Mutations in an antibody Fv directed at a clostridial DUF433 domain-containing protein

The site on this DUF433 domain-containing protein from Clostridia poses a problem of mixed chemistry. Basic and acidic side chains lie among hydrophobic ones, across loops and helices, so a binder must accommodate both signs of charge while covering the nonpolar surface between them. All structures and changes in binding described here are computed, and none has been checked by experiment.

Target sequence: MQEISPGIVVDPEIKGGKPVIKGTRVPVDLLLGKLAGGATYEEVMEEYELTRDQIYAALRFAATVSTPITCNTTGRDLE

Starting Fv: VH: QVQLQESGPGLVEPSGTLSLTCAVSGGSDFGSQFWTWVRQTPGTGLEWIGEIDYTLSTDYNPSLKSRVTISVDKSKNQFSLKLSSVIAADTAAYYCARESMSKNAIAYWGQGTLVTVSS VL: DIQMTQSPSSLSASVGDRVSITCRASQNIDVGLNWYQQKPGKAPKLLINAGKTLQSGVPSRVSGSGSGTDFTLTISSLQSEDFATYYCQQAHTDSWTFGQGTKVEIK

Numbering is sequential along each chain, not by an antibody scheme. Binder residues are marked heavy or light, and each mutant is compared with the baseline, the best design up to that point.

(1) Light S95->L leaves the score essentially unchanged and is not retained. Neither side chain at this CDR-L3 position makes lasting contact with the target. Heavy D53 and D59 lose their salt bridges to target K15 at no apparent cost, which suggests that these pairings are dispensable while heavy E51 still engages that lysine.

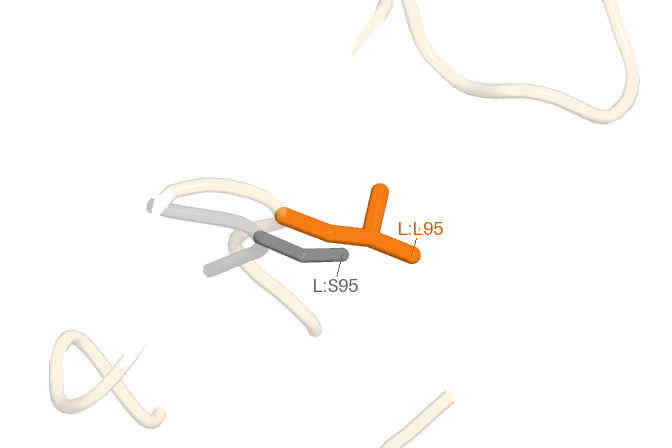
Light S95->L, with no target residue near enough to draw; close-ups show old side chains in gray, new ones in orange and target residues in blue. Each close-up shows one of several predicted models, with close polar atoms joined by dashes; the text counts only contacts that most of the models share.

(2) The mutant combining heavy M101->L, heavy S102->G and light A91->S outperforms the baseline in silico and replaces it. In CDR-H3, leucine keeps methionine's backbone hydrogen bond to target R25 and its packing against V26 and Y48, while trading contact with L30 for packing against R25. Glycine gives up serine's hydrogen bonds to target Y48 and E49, and light 91 remains out of contact. Heavy F34 also gains contact with target P27. The loop may seat better, but no single mutation can be credited.

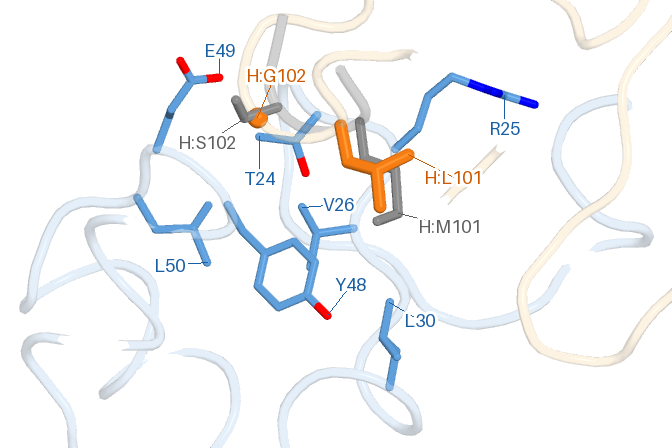
Heavy M101->L and S102->G with target R25, V26, L30, Y48 and E49.

(3) With heavy Q33->G, heavy F34->N and light T93->N, the mutant is expected to be a weaker binder and is discarded. In CDR-H1, glycine removes the hydrogen bond to target E47, and asparagine only grazes the surface formed by target K15, R25 and P27 that phenylalanine covered. A small amide is probably a poor substitute for a ring against proline and the aliphatic stems of basic residues. Light 93 touches target E13 either way, so the heavy mutations are the likelier cause.

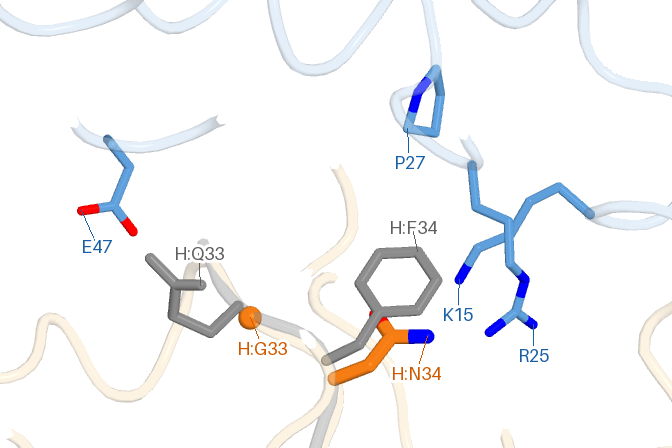
Heavy Q33->G and F34->N with target K15, R25, P27 and E47.

(4) Heavy Y54->H with heavy G102->S performs on a par with the baseline in silico, and neither is kept. In CDR-H2, histidine preserves tyrosine's packing against target P27 and L30 and its hydrogen bond to target D29, but not the bond to K18. Serine restores hydrogen bonds to target Y48 and E49, while heavy S100 and K103 lose contacts with E49. A smaller polar ring seems tolerable at heavy 54, although the two mutations could offset each other.

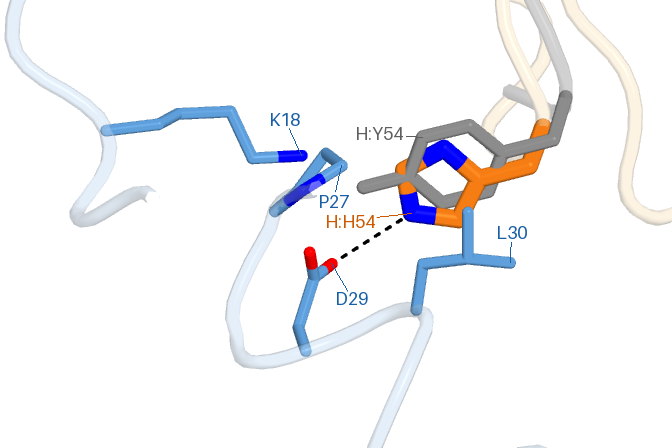
Heavy Y54->H with target K18, P27, D29 and L30.

(5) Heavy E51->D is inferior by the score and is dropped. This CDR-H2 carboxylate still bridges target K15 and R25, but heavy S32, F34 and Y54 lose contacts with target Y48, P27 and D29, respectively, while heavy N104 gains one with T24. Keeping the salt bridges with a shorter side chain may pull the neighboring loops out of position.

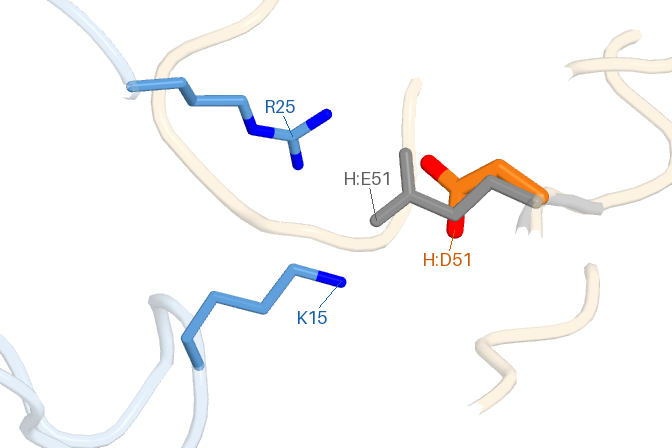
Heavy E51->D with target K15 and R25.

(6) Heavy S28->G together with heavy E99->Q is superior by the score, and both enter the baseline. Glycine in CDR-H1 forfeits a hydrogen bond to target E47. Glutamine in CDR-H3 turns a salt bridge with target R25 into a hydrogen bond, and heavy N104 gains packing against target T24. Since heavy E51 and light D94 already pair with R25, a neutral amide may relieve crowding of negative charge, though its effect is not isolated.

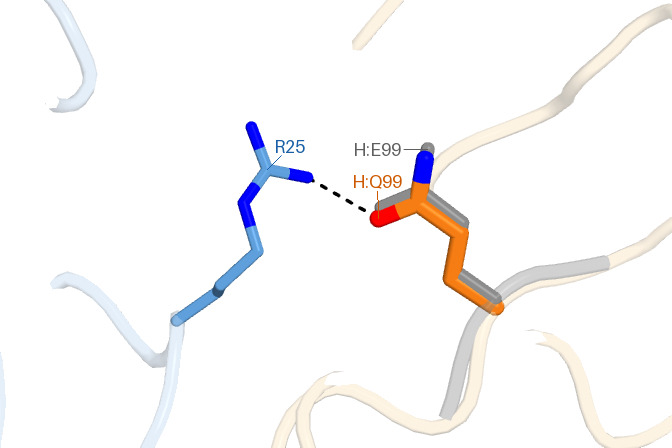
Heavy E99->Q with target R25.

(7) The mutant carrying heavy F34->K and heavy D59->E underperforms by a wide margin in silico and is rejected. Lysine loses the ring's packing against target K15 and P27 and scarcely reaches R25. Glutamate at heavy 59 no longer pairs with K15, and heavy E51 and D53 lose their bridges to it as well. Light D94 also ends up near the like-charged target D11. Placing a cation between two basic target residues plausibly disrupts the whole patch, but the mutations are not separated.

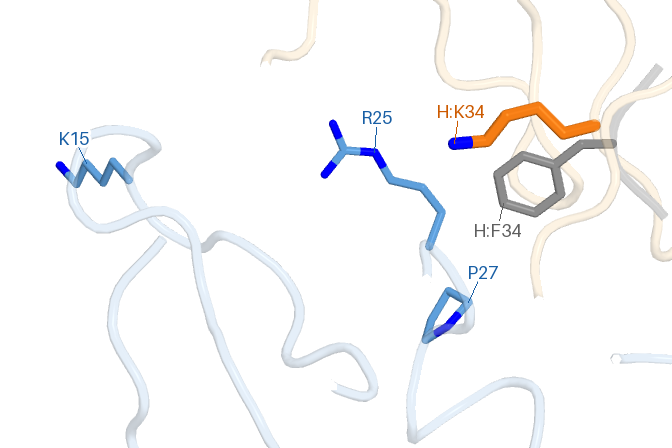
Heavy F34->K with target K15, R25 and P27.

(8) Heavy S32->A makes no appreciable difference to the score, so serine stays. Alanine loses the side-chain hydrogen bonds to target E47 and Y48 but retains packing against K34 and the backbone hydrogen bond to Y48. The hydroxyl at this CDR-H1 position appears to add little.

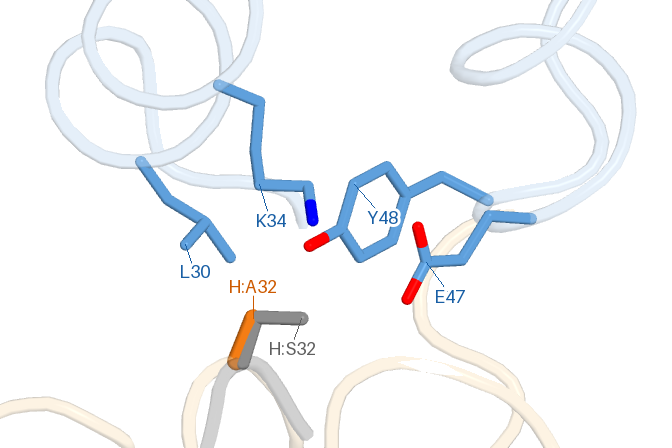
Heavy S32->A with target L30, K34, E47 and Y48.

(9) Light D94->N is expected to bind about as well as the baseline and is not adopted. Aspartate in CDR-L3 forms a salt bridge with target R25, hydrogen bonds to the backbone of E13 and K15, and packing along that loop. Asparagine keeps only the contact with target I14, and light T93 loses E13. The contacts do not explain why so large a loss costs so little.

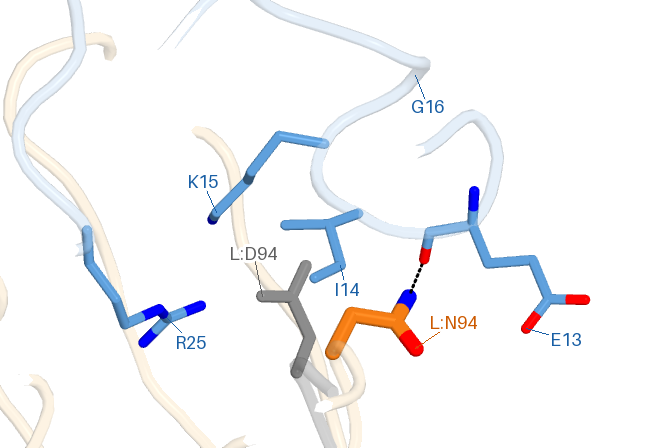
Light D94->N with target E13, I14, K15 and R25.

(10) Heavy L101->N is predicted to be a much weaker binder and is discarded. The backbone hydrogen bond and packing with target R25 survive, but packing against V26 and Y48 disappears, and heavy F34, Y54 and N104 also lose contacts. Asparagine is close to leucine in size, so this single mutation points to a need for nonpolar character here.

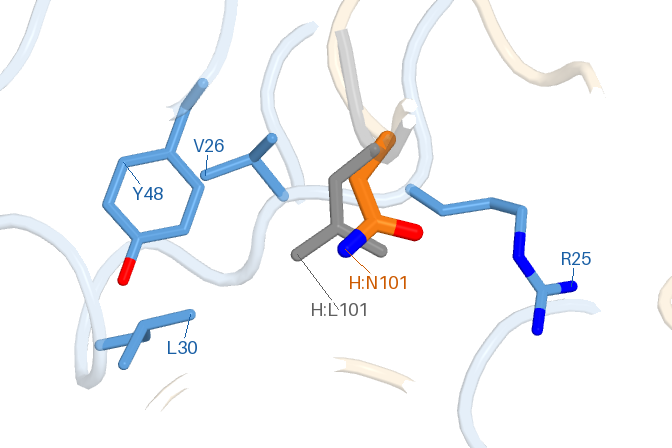
Heavy L101->N with target R25, V26, L30 and Y48.

(11) Heavy S100->N with heavy L101->W is far inferior by the score, and the baseline stands. Previously, serine hydrogen-bonds to target E49 and leucine lies against R25, V26 and Y48. The mutant cannot be placed reliably on the target, so its contacts are unknown. Tryptophan may be too bulky for the space, although asparagine could also contribute.

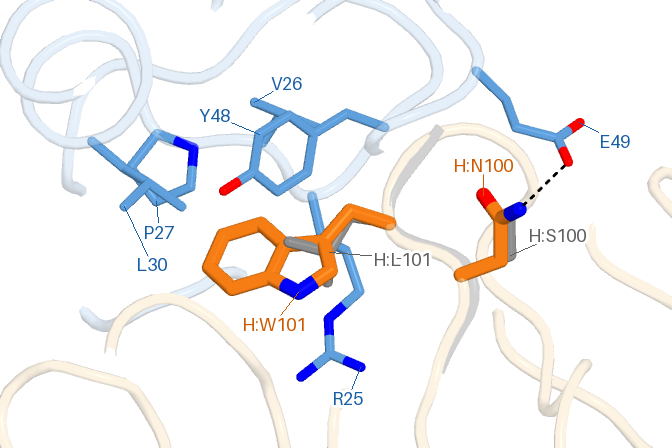
Heavy S100->N and L101->W with target R25, V26, Y48 and E49.

(12) Light H92->R is expected to be a stronger binder and becomes the baseline. Histidine in CDR-L3 only brushes target M1 and I14, whereas arginine forms a salt bridge with target D11. Its length and positive charge probably account for the gain by reaching a carboxylate that the binder had left unpaired.

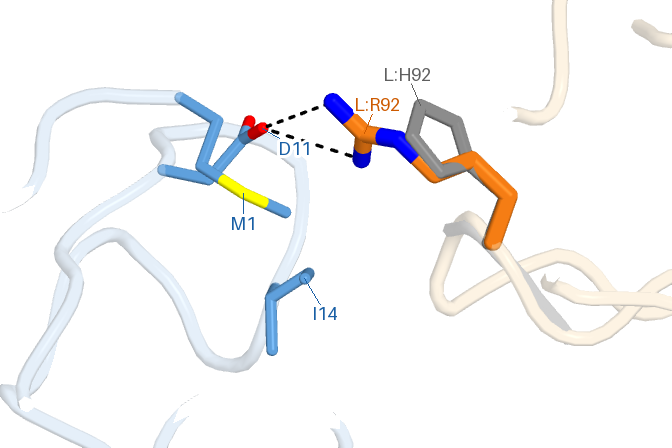
Light H92->R with target M1, D11 and I14.

(13) Heavy S32->A combined with heavy T55->I is level with the baseline in silico and is set aside. Alanine keeps the backbone hydrogen bond to target Y48 but loses the side-chain bond and, here, the contact with K34. In CDR-H2, threonine's marginal contact with target K18 vanishes with isoleucine, so the added hydrophobic bulk appears to find no partner.

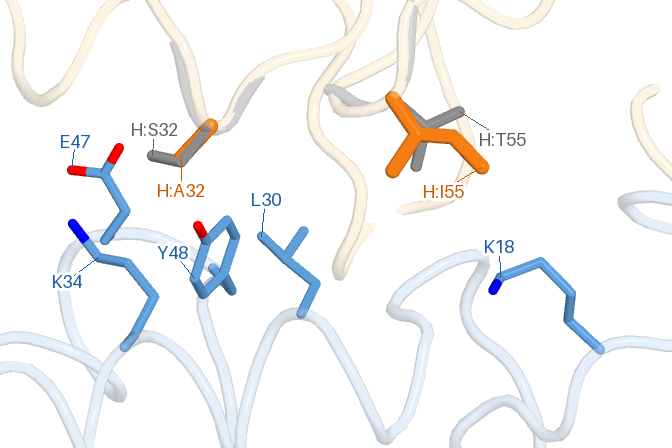
Heavy S32->A and T55->I with target K18, K34, E47 and Y48.

(14) For heavy S32->A, heavy S57->I and light K52->S together, the score is effectively the same, and none is carried forward. Alanine retains contact with target K34 and the backbone bond to Y48, again indicating that the hydroxyl is optional. Heavy 57 in CDR-H2 and light 52 in CDR-L2 have no persistent target contact before or after.

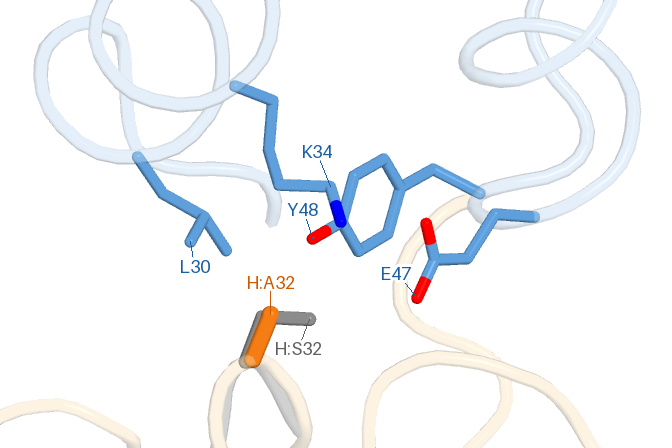
Heavy S32->A with target L30, K34, E47 and Y48.

(15) The mutant with heavy A107->G, light G32->N and light T53->N outperforms the baseline in silico, and all three are retained. These positions, in CDR-H3, CDR-L1 and CDR-L2, make no stable contact with the target in either form. An indirect effect on loop conformation is possible, but the contacts offer no explanation.

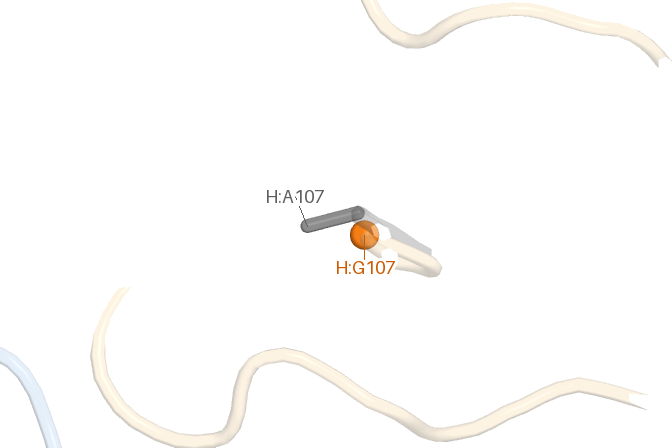
Heavy A107->G, with no target residue near enough to draw.

(16) Heavy Y54->R, heavy L101->I and light D30->Q together underperform severely in silico and are rejected. Arginine keeps only the contact with target L30, losing tyrosine's packing against P27 and D29 and its hydrogen bonds to K18 and D29. Isoleucine touches target V26 and Y48 but loses R25, including the backbone hydrogen bond. Glutamine in CDR-L1 gains contact with target M1. Elsewhere, heavy F34 loses target K15 and P27, and heavy D29 approaches the like-charged target E47. Loss of the ring and branching close to the CDR-H3 backbone are both plausible causes.

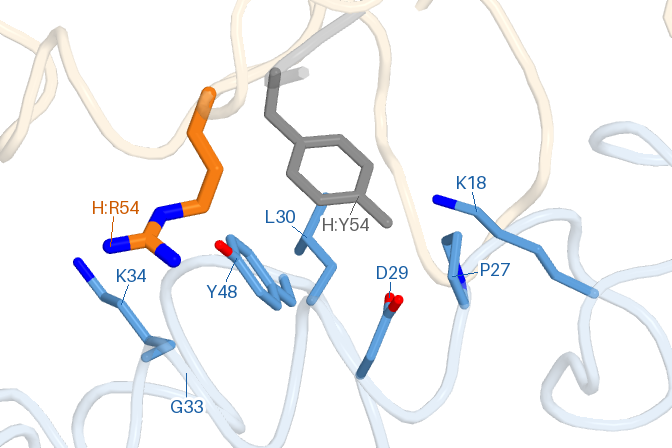
Heavy Y54->R with target K18, P27, D29 and L30.

The best design overall is mutant 15, which is far superior to the starting Fv by the score and has a confidently predicted interface. It carries heavy S28->G, E99->Q, M101->L, S102->G and A107->G, and light G32->N, T53->N, A91->S and H92->R.

Final Fv: VH: QVQLQESGPGLVEPSGTLSLTCAVSGGGDFGSQFWTWVRQTPGTGLEWIGEIDYTLSTDYNPSLKSRVTISVDKSKNQFSLKLSSVIAADTAAYYCARQSLGKNAIGYWGQGTLVTVSS VL: DIQMTQSPSSLSASVGDRVSITCRASQNIDVNLNWYQQKPGKAPKLLINAGKNLQSGVPSRVSGSGSGTDFTLTISSLQSEDFATYYCQQSRTDSWTFGQGTKVEIK

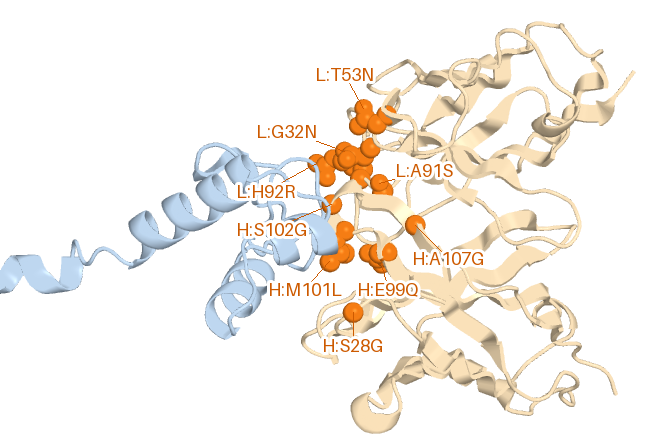
The final complex, with the target in pale blue, the binder in pale orange and side chains that differ from the start as orange spheres.

For this target, the predictions favor a nonpolar core with well-placed charges around it. Heavy 101 calls for a medium-sized hydrophobic residue such as leucine, lying against target R25 and Y48 with its backbone bonded to R25. Rings suit heavy 34, over target K15, R25 and P27, and heavy 54, against P27 and L30. Glutamate is preferred at heavy 51, between target K15 and R25, and arginine at light 92, opposite target D11. Salt bridges from heavy D29 to target K34 and from heavy K103 to target E49 persist but are not tested directly. Not every polar contact appears necessary, since neutral amides are accepted at heavy 99 and light 94, and alanine at heavy 32. The predictions disfavor shortening heavy E51 and putting asparagine at heavy 101. On the less direct evidence of combined mutations, they also disfavor tryptophan or isoleucine at heavy 101, asparagine or lysine at heavy 34, and arginine at heavy 54.